# Editing a minibinder against a PilZ domain-containing protein

The target is a PilZ domain-containing protein from Myxococcota, possibly one domain of it.

Target sequence: MSEEQSRPGAERRQQERFELVVQVGLTHDRQSETLTVINISAGGVLLRNDRNVEFETGELIRIQFDVPELAPKFLIEAKVIRVVAPTTKAALLAAMWKSRDAEAGAALAQLLWTLSTRR

Starting binder sequence: PSIFAYYLKNLGISPKQIRKAFKFLEERINRRRRRRIDPDNEEERETFENLEQLREMIRQILEEL

Co-folded model of the target and the binder:
Amino acid sequence: MSEEQSRPGAERRQQERFELVVQVGLTHDRQSETLTVINISAGGVLLRNDRNVEFETGELIRIQFDVPELAPKFLIEAKVIRVVAPTTKAALLAAMWKSRDAEAGAALAQLLWTLSTRR
Amino acid sequence: PSIFAYYLKNLGISPKQIRKAFKFLEERINRRRRRRIDPDNEEERETFENLEQLREMIRQILEEL
């Protein structure tokens, strides 16, 4: 809890999640799905799994972001780190960013920057 | 150091990769300037403006290296 005080600016931004409600295209196991982003950070993304598509922890997925008001579109790989099955709400999928080329990384950095400065 | 530079570092984007991204962005921007872009299409204008902003932010980082 208090580690953020030792490096407040940089570490807060690294851990900060921004609310972002947009649909994204997702490819896994040669199939394409559409999921809804709930929030995003420098470390990863939280998605709503509206159709309860089965995912496994550790699975690699590719996510297409196309949010022209915030950044150029980009495709980025992520690793599923948690699958939350639904109880009374839609299932959730947490993923962490993995390999990306320089263009995708730059676009993601711009997306995060835009969200951090749009208040 | 800017917030943008912080995100690039946190995402593991090296200076070499930043230079590569700069060249790619310049090529995309030049290609879009040559196309017929509908000036009334806000989505196309936003996309182009974001590409130019991204290129400029990267240029500033490269000047600081």

The site centers on an alanine-rich target helix carrying Gln110 and Trp113, flanked by Arg100 and a loop containing Asp66, Pro68, Glu69 and Pro72. The binder has three helices. Every structure here, and every rise, fall or lack of change in affinity, is computed rather than measured.

Each trial edits the current lead, initially the starting binder. Edited residues belong to the binder, and the partners they touch belong to the target.

## Trial 1

Q: Binder Phe4 and Gln53 touch Gln110 and Trp113, Glu46 faces like-charged Glu69, and Asn50 hydrogen-bonds to Pro68's backbone. What does p.Phe4Tyr + p.Glu46Trp + p.Asn50Leu + p.Gln53Met do?

A: Predicted affinity decreases sharply, and no reliable complex emerges. Added bulk and lost hydrogen bonds could both contribute.

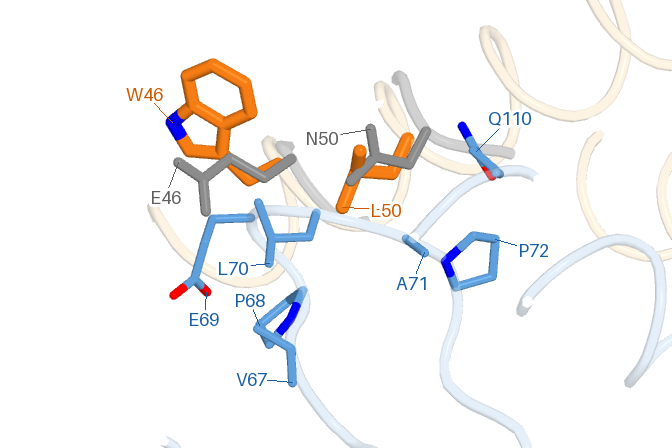
Edits p.Asn50Leu + p.Glu46Trp overlaid on the earlier pose near target Pro68 and Glu69, with old side chains gray, new ones orange and target residues blue. The close-ups each come from a single predicted structure, whose polar contacts are dashed; the discussion ignores those that don't recur across predictions.

## Trial 2

Q: Binder Ile13 rests on Arg100 and Gly105, Ala21 on Ala102, and Met57 on Gln110 and Trp113. How does p.Ile13Thr + p.Ala21Val + p.Met57Trp fare?

A: It is predicted to weaken binding greatly. Placement becomes uncertain; valine and tryptophan may crowd the target helix.

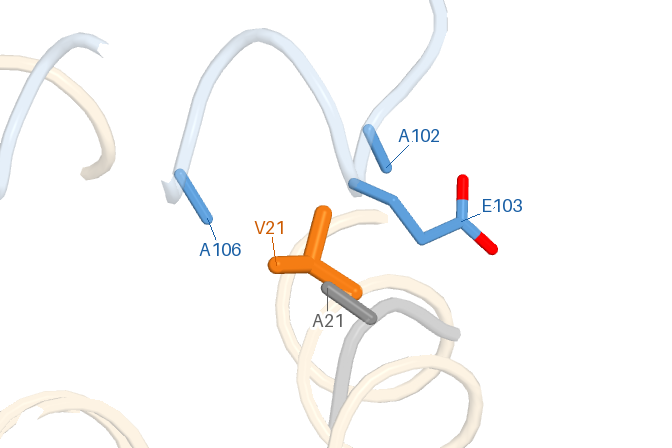
Edit p.Ala21Val overlaid on the earlier pose, beside target Ala102 and Glu103.

## Trial 3

Q: Binder Leu51 lies against Pro72, which Arg28 grazes, while Ile58 brushes Ala106. What follows p.Arg28Gln + p.Leu51Pro + p.Ile58Val?

A: Predicted affinity decreases steeply, with no dependable pose. Proline lacks a backbone hydrogen-bond donor and may disrupt the third helix.

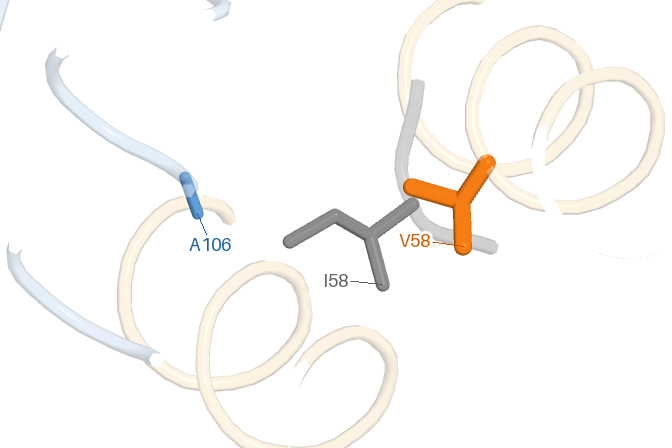
Edit p.Ile58Val beside target Ala106.

## Trial 4

Q: Binder Phe4, Tyr7 and Met57 gather around Trp113, and Asn10 meets Gln14. What about p.Phe4Leu + p.Tyr7Thr + p.Asn10Asp + p.Met57Ile?

A: The set is predicted to weaken binding severely. New contacts are unclear, but reshaping several tryptophan neighbors together may loosen the packing.

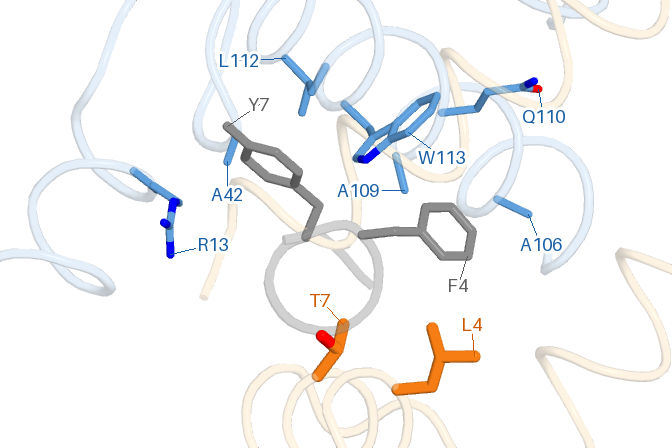
Edits p.Tyr7Thr + p.Phe4Leu overlaid on the earlier pose, near target Ala109 and Trp113.

## Trial 5

Q: First-helix Phe4, Leu8 and Leu11 cover target Ala109, while Leu51 meets Pro72. What comes of p.Phe4Lys + p.Leu8Ile + p.Leu11Tyr + p.Leu51Val?

A: Predicted affinity decreases greatly, and docking is unresolved. Charged lysine and bulky tyrosine plausibly suit this nonpolar patch poorly.

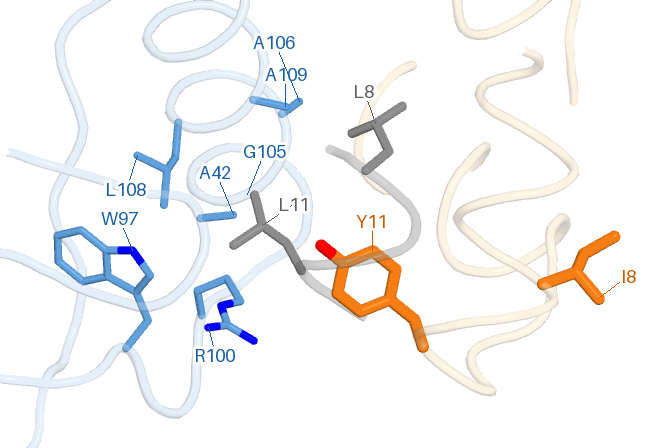
Edits p.Leu11Tyr + p.Leu8Ile overlaid on the earlier pose, near target Leu108 and Ala109.

## Trial 6

Q: Binder Ile13 touches Arg100 and Gly105, Thr47 skims Pro68, and Arg28 and Leu51 neighbor Pro72. How does p.Ile13Gln + p.Arg28His + p.Thr47Asp + p.Leu51Phe compare?

A: It is predicted to weaken binding substantially, leaving no trustworthy arrangement. One possible cost is another negative charge near the target's acidic loop.

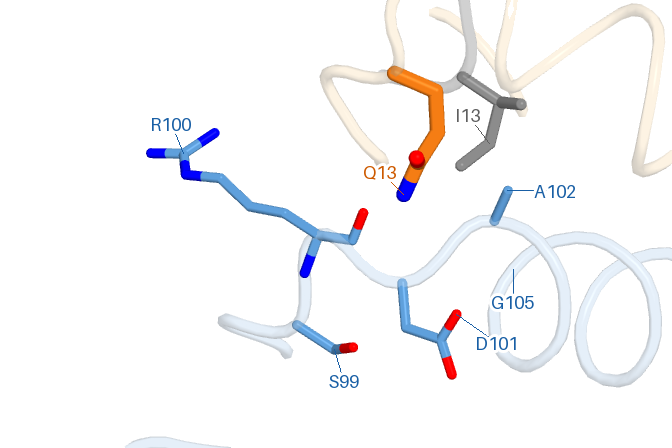
Edit p.Ile13Gln beside target Arg100 and Gly105.

## Trial 7

Q: Binder Phe4 touches Ala109, Gln110 and Trp113, Arg28 grazes Pro72, and Asn50 hydrogen-bonds to Pro68 and Gln110. What does p.Phe4Leu + p.Arg28Trp + p.Asn50Gln do?

A: Predicted affinity decreases sharply, and the binder shifts. Leu4 retains only Ala109, Trp28 meets Ala71, Pro72 and Gln110, and Gln50 hydrogen-bonds to Arg118. These new contacts apparently cannot replace the packing that binder positions 4 and 7 lose against Trp113.

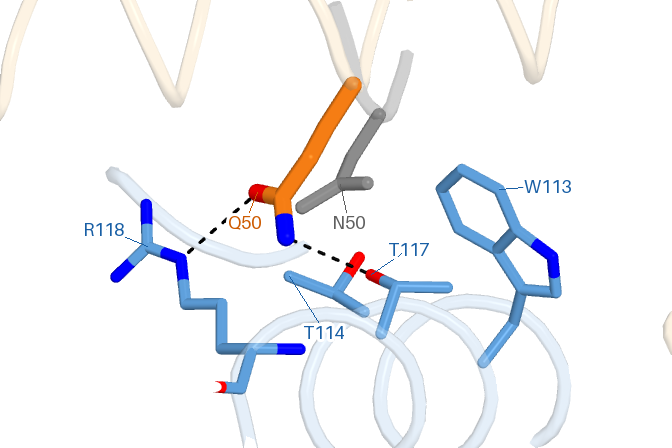
Edit p.Asn50Gln near target Trp113 and Arg118, with the old binder overlaid on the new pose.

## Trial 8

Q: Binder Arg28 skims Pro72, Glu46 sits against Glu69, and Asn50 hydrogen-bonds to Pro68 and Gln110. What follows p.Arg28Lys + p.Glu46Ile + p.Asn50Ser?

A: Predicted affinity increases, and this becomes the current lead. Lys28 forms a salt bridge with Glu103, Ile46 rests on Pro68 and Glu69, and Ser50 keeps Ala71 and Pro72 while losing those hydrogen bonds. Better charge matching probably helps, though no edit is tested alone.

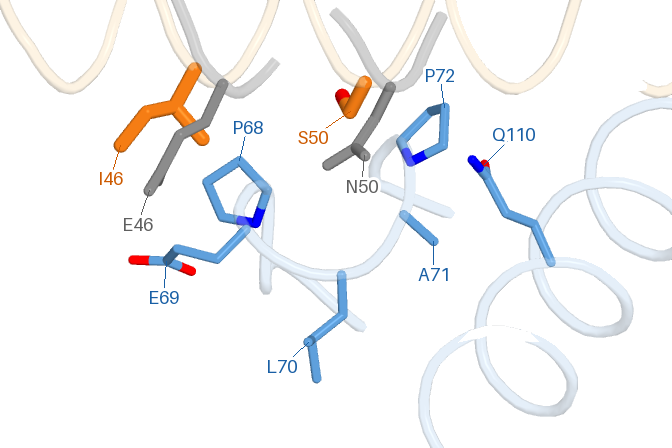
Edits p.Asn50Ser + p.Glu46Ile along the target loop from Pro68 to Pro72.

## Trial 9

Q: Binder Ile3 touches Trp113, Gln17 touches Ala102, Ile46 meets Pro68 and Glu69, and Glu27 has no lasting partner. What about p.Ile3Arg + p.Gln17Glu + p.Glu27Arg + p.Ile46Asn?

A: The edits are predicted to strengthen binding, and all join the current lead. Second-helix Glu17 adds a salt bridge to Arg100, Arg3 and Asn46 keep their predecessors' partners, and Arg27 stays unengaged. The new charge pair is a plausible contributor.

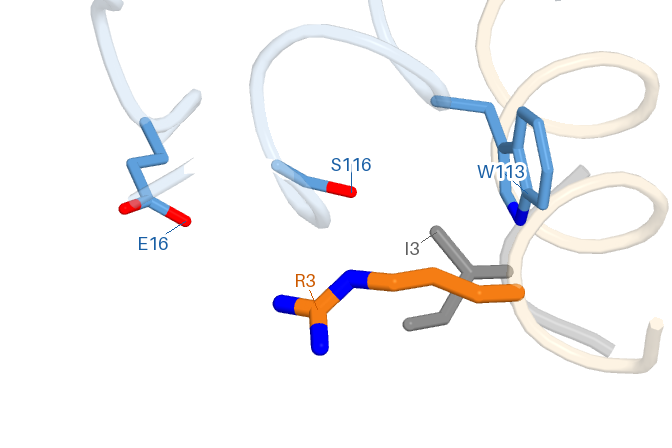
Edit p.Ile3Arg near target Glu16, Trp113 and Ser116.

## Trial 10

Q: Binder Glu17 pairs with Arg100, Asn46 lies on Pro68 and Glu69, and Ile58 brushes Ala106. How does p.Glu17Tyr + p.Asn46Lys + p.Ile58Gly fare?

A: Predicted affinity decreases greatly, without a convincing pose. Tyrosine cannot keep the salt bridge, and flexible glycine may destabilize the third helix.

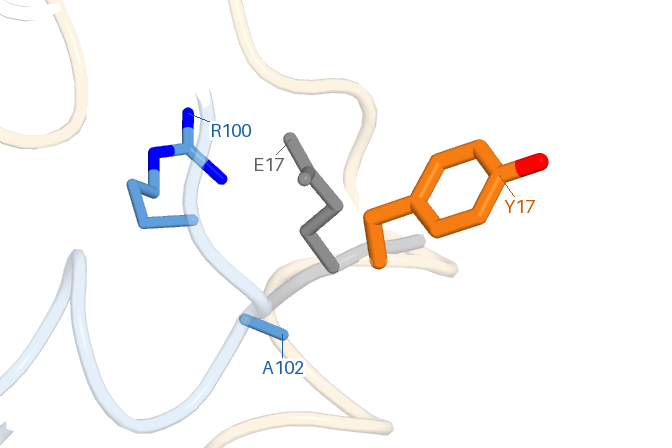
Edit p.Glu17Tyr overlaid on the earlier pose, beside target Arg100 and Ala102.

## Trial 11

Q: Binder Leu11 nestles among Ala42, Leu108 and Ala109, Phe24 meets Glu103, Gln53 hydrogen-bonds to Gln110, and Leu54 spans Pro72 and the target helix. What comes of p.Leu11Ser + p.Phe24Tyr + p.Gln53Asn + p.Leu54Gly?

A: This is predicted to weaken binding severely. The complex is uncertain, but removing both leucines likely strips away central nonpolar packing.

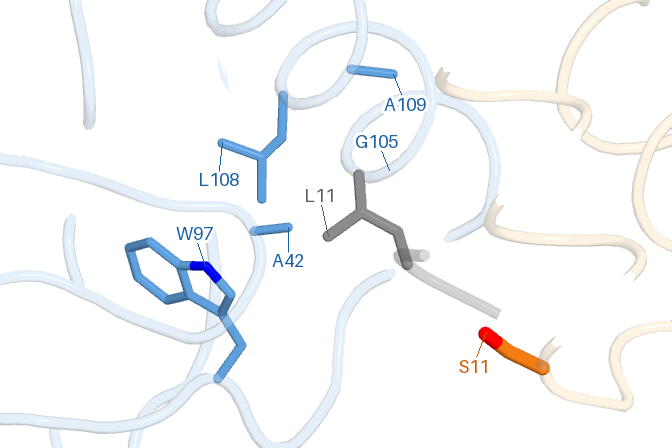
Edit p.Leu11Ser overlaid on the earlier pose, near target Ala42, Leu108 and Ala109.

## Trial 12

Q: Binder Phe4 and Leu8 cover Ala109, Glu17 pairs with Arg100, and Leu51 touches Pro72. What does p.Phe4Met + p.Leu8Glu + p.Glu17Leu + p.Leu51Lys do?

A: Predicted affinity decreases steeply, and the binder cannot be placed reliably. Burying charges against alanine and proline is probably costly, as is losing the salt bridge.

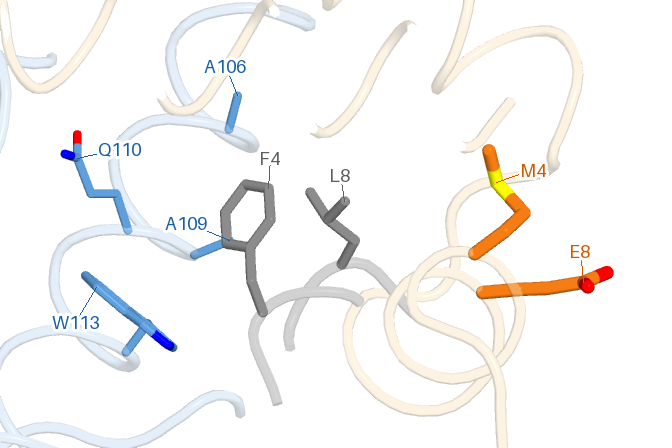
Edits p.Phe4Met + p.Leu8Glu overlaid on the earlier pose, near target Ala109 and Trp113.

## Trial 13

Q: Binder Tyr7 touches Phe18, Ala109, Leu112, Trp113 and Ser116, Glu43 sits near like-charged Asp66, and Ile58 grazes Ala106. How does p.Tyr7Asn + p.Glu43Tyr + p.Ile58Leu compare?

A: Predicted affinity increases, making this the current lead. Asn7 hydrogen-bonds to Ala109's backbone, Tyr43 hydrogen-bonds to Asp66 and leans on Pro68, and Leu58 settles against Ala106. These gains, with less repulsion, seem to outweigh the lost aromatic packing.

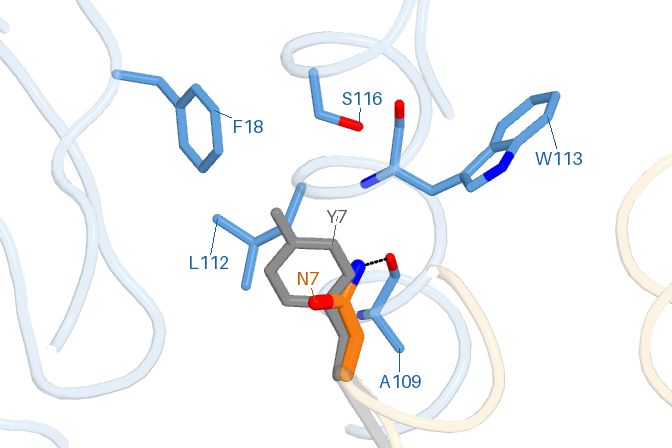
Edit p.Tyr7Asn near target Phe18, Ala109 and Trp113.

## Trial 14

Q: Binder Ile13 touches Gly105, Ala21 and Phe24 meet Glu103, and Leu58 rests on Ala106. What follows p.Ile13Met + p.Ala21Phe + p.Phe24Tyr + p.Leu58Met?

A: The combination is predicted to weaken binding greatly, with no credible pose. Position 21 may lack room, consistent with the earlier valine variant, though neither trial isolates it.

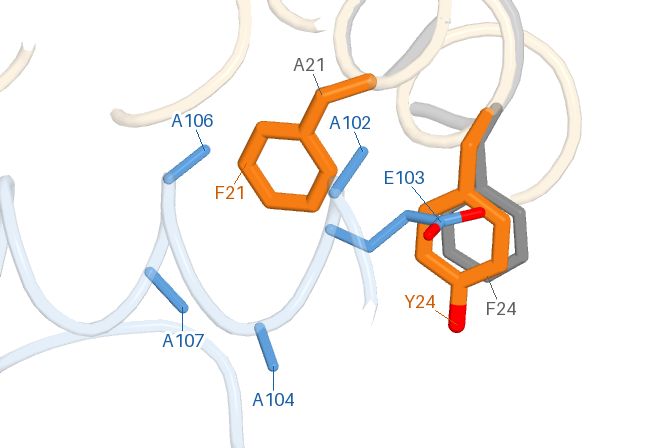
Edits p.Ala21Phe + p.Phe24Tyr overlaid on the earlier pose, beside target Ala102 and Glu103.

## Trial 15

Q: Binder Phe24 meets Glu103, Asn46 touches Pro68 and Glu69, and loop residues Arg36 and Asp40 lack steady partners. What about p.Phe24Ala + p.Arg36Gly + p.Asp40Gly + p.Asn46Ala?

A: Predicted affinity is essentially unchanged, so the current lead stays. Ala24 only skims Glu103, and Ala46 retains Pro68. Binder Leu25 and Lys28 pick up contacts with Glu103, perhaps compensating.

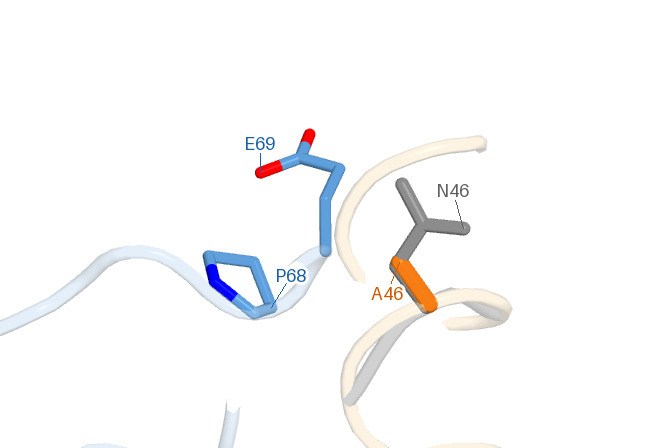
Edit p.Asn46Ala beside target Pro68 and Glu69.

## Trial 16

Q: Binder Glu17 pairs with Arg100, while Tyr43 and Gln53 hydrogen-bond to Asp66 and Gln110, respectively. How does p.Glu17Gly + p.Tyr43Ala + p.Gln53Glu fare?

A: Predicted affinity decreases sharply. The binder moves, Gly17 and Ala43 lose steady contact, and Glu53 pairs with Arg100. Binder Arg3 also loses its Trp113 contact and a salt bridge to Glu16. Removing outlying anchors may permit this rearrangement.

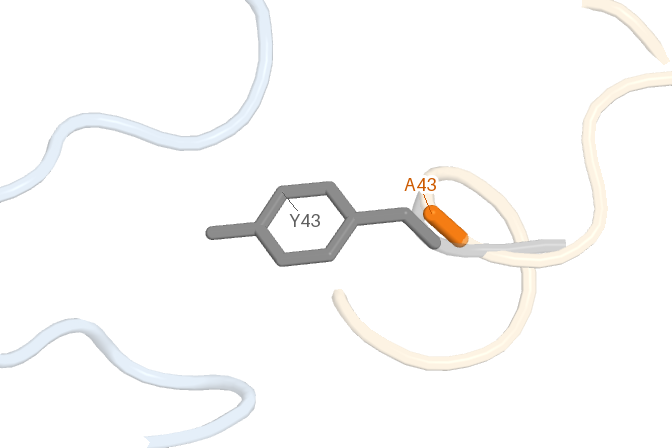
Edit p.Tyr43Ala, with the old binder overlaid on the new pose and no target residue close enough to draw.

## Trial 17

Q: Binder Arg3 pairs with Glu16 and touches Trp113, Lys20 meets Ala102, and Tyr43 hydrogen-bonds to Asp66. What comes of p.Arg3Gln + p.Lys20Met + p.Tyr43Phe?

A: It is predicted to weaken binding substantially, leaving the pose in doubt. Losing arginine's charge and tyrosine's hydroxyl probably deprives both target acids of partners.

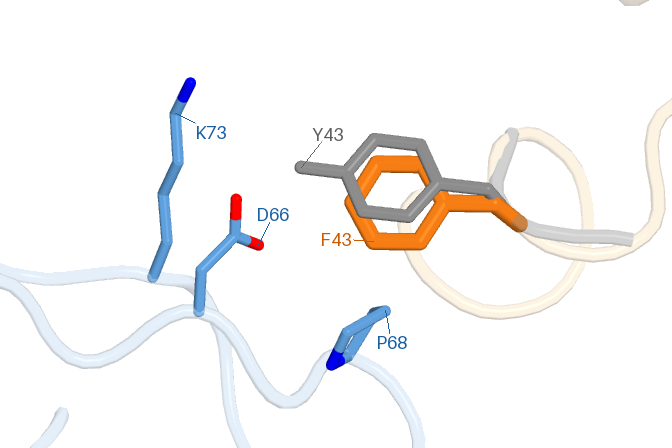
Edit p.Tyr43Phe overlaid on the earlier pose, near target Asp66, Pro68 and Lys73.

## What the predictions favor

The best design comes from trial 13 and carries the edits of trials 8, 9 and 13. Its predicted affinity is far above the starting binder's, and its interface is modelled confidently.

Final binder sequence: PSRFAYNLKNLGISPKEIRKAFKFLERKINRRRRRRIDPDNEYERNTFESLEQLREMLRQILEEL

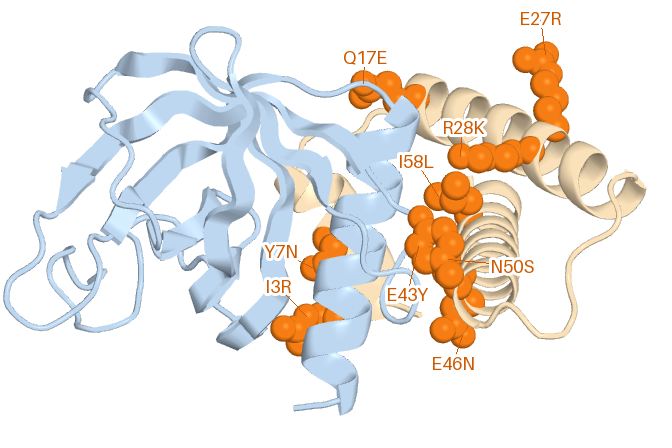
The final complex, with the target pale blue, the binder pale orange and side chains that differ from the start as orange spheres.

Because edits come in groups, individual preferences remain inferences. The predictions favor a nonpolar center: binder Phe4, Leu8 and Leu11 around target Ala109, Met57 against Trp113, Leu51 and Leu54 against Pro72, and Leu58 against Ala106.

Around that center, they favor matched polar partners: binder Arg3 and Glu17 for target Glu16 and Arg100, and hydrogen bonds from binder Asn7, Tyr43 and Gln53. Small side chains appear to suit binder positions 21 and 50, while 24 and 46 tolerate alanine. The predictions argue against acids facing the target's acidic loop, charges in the nonpolar center, extra bulk at binder position 21, and proline or glycine within the contacting helices.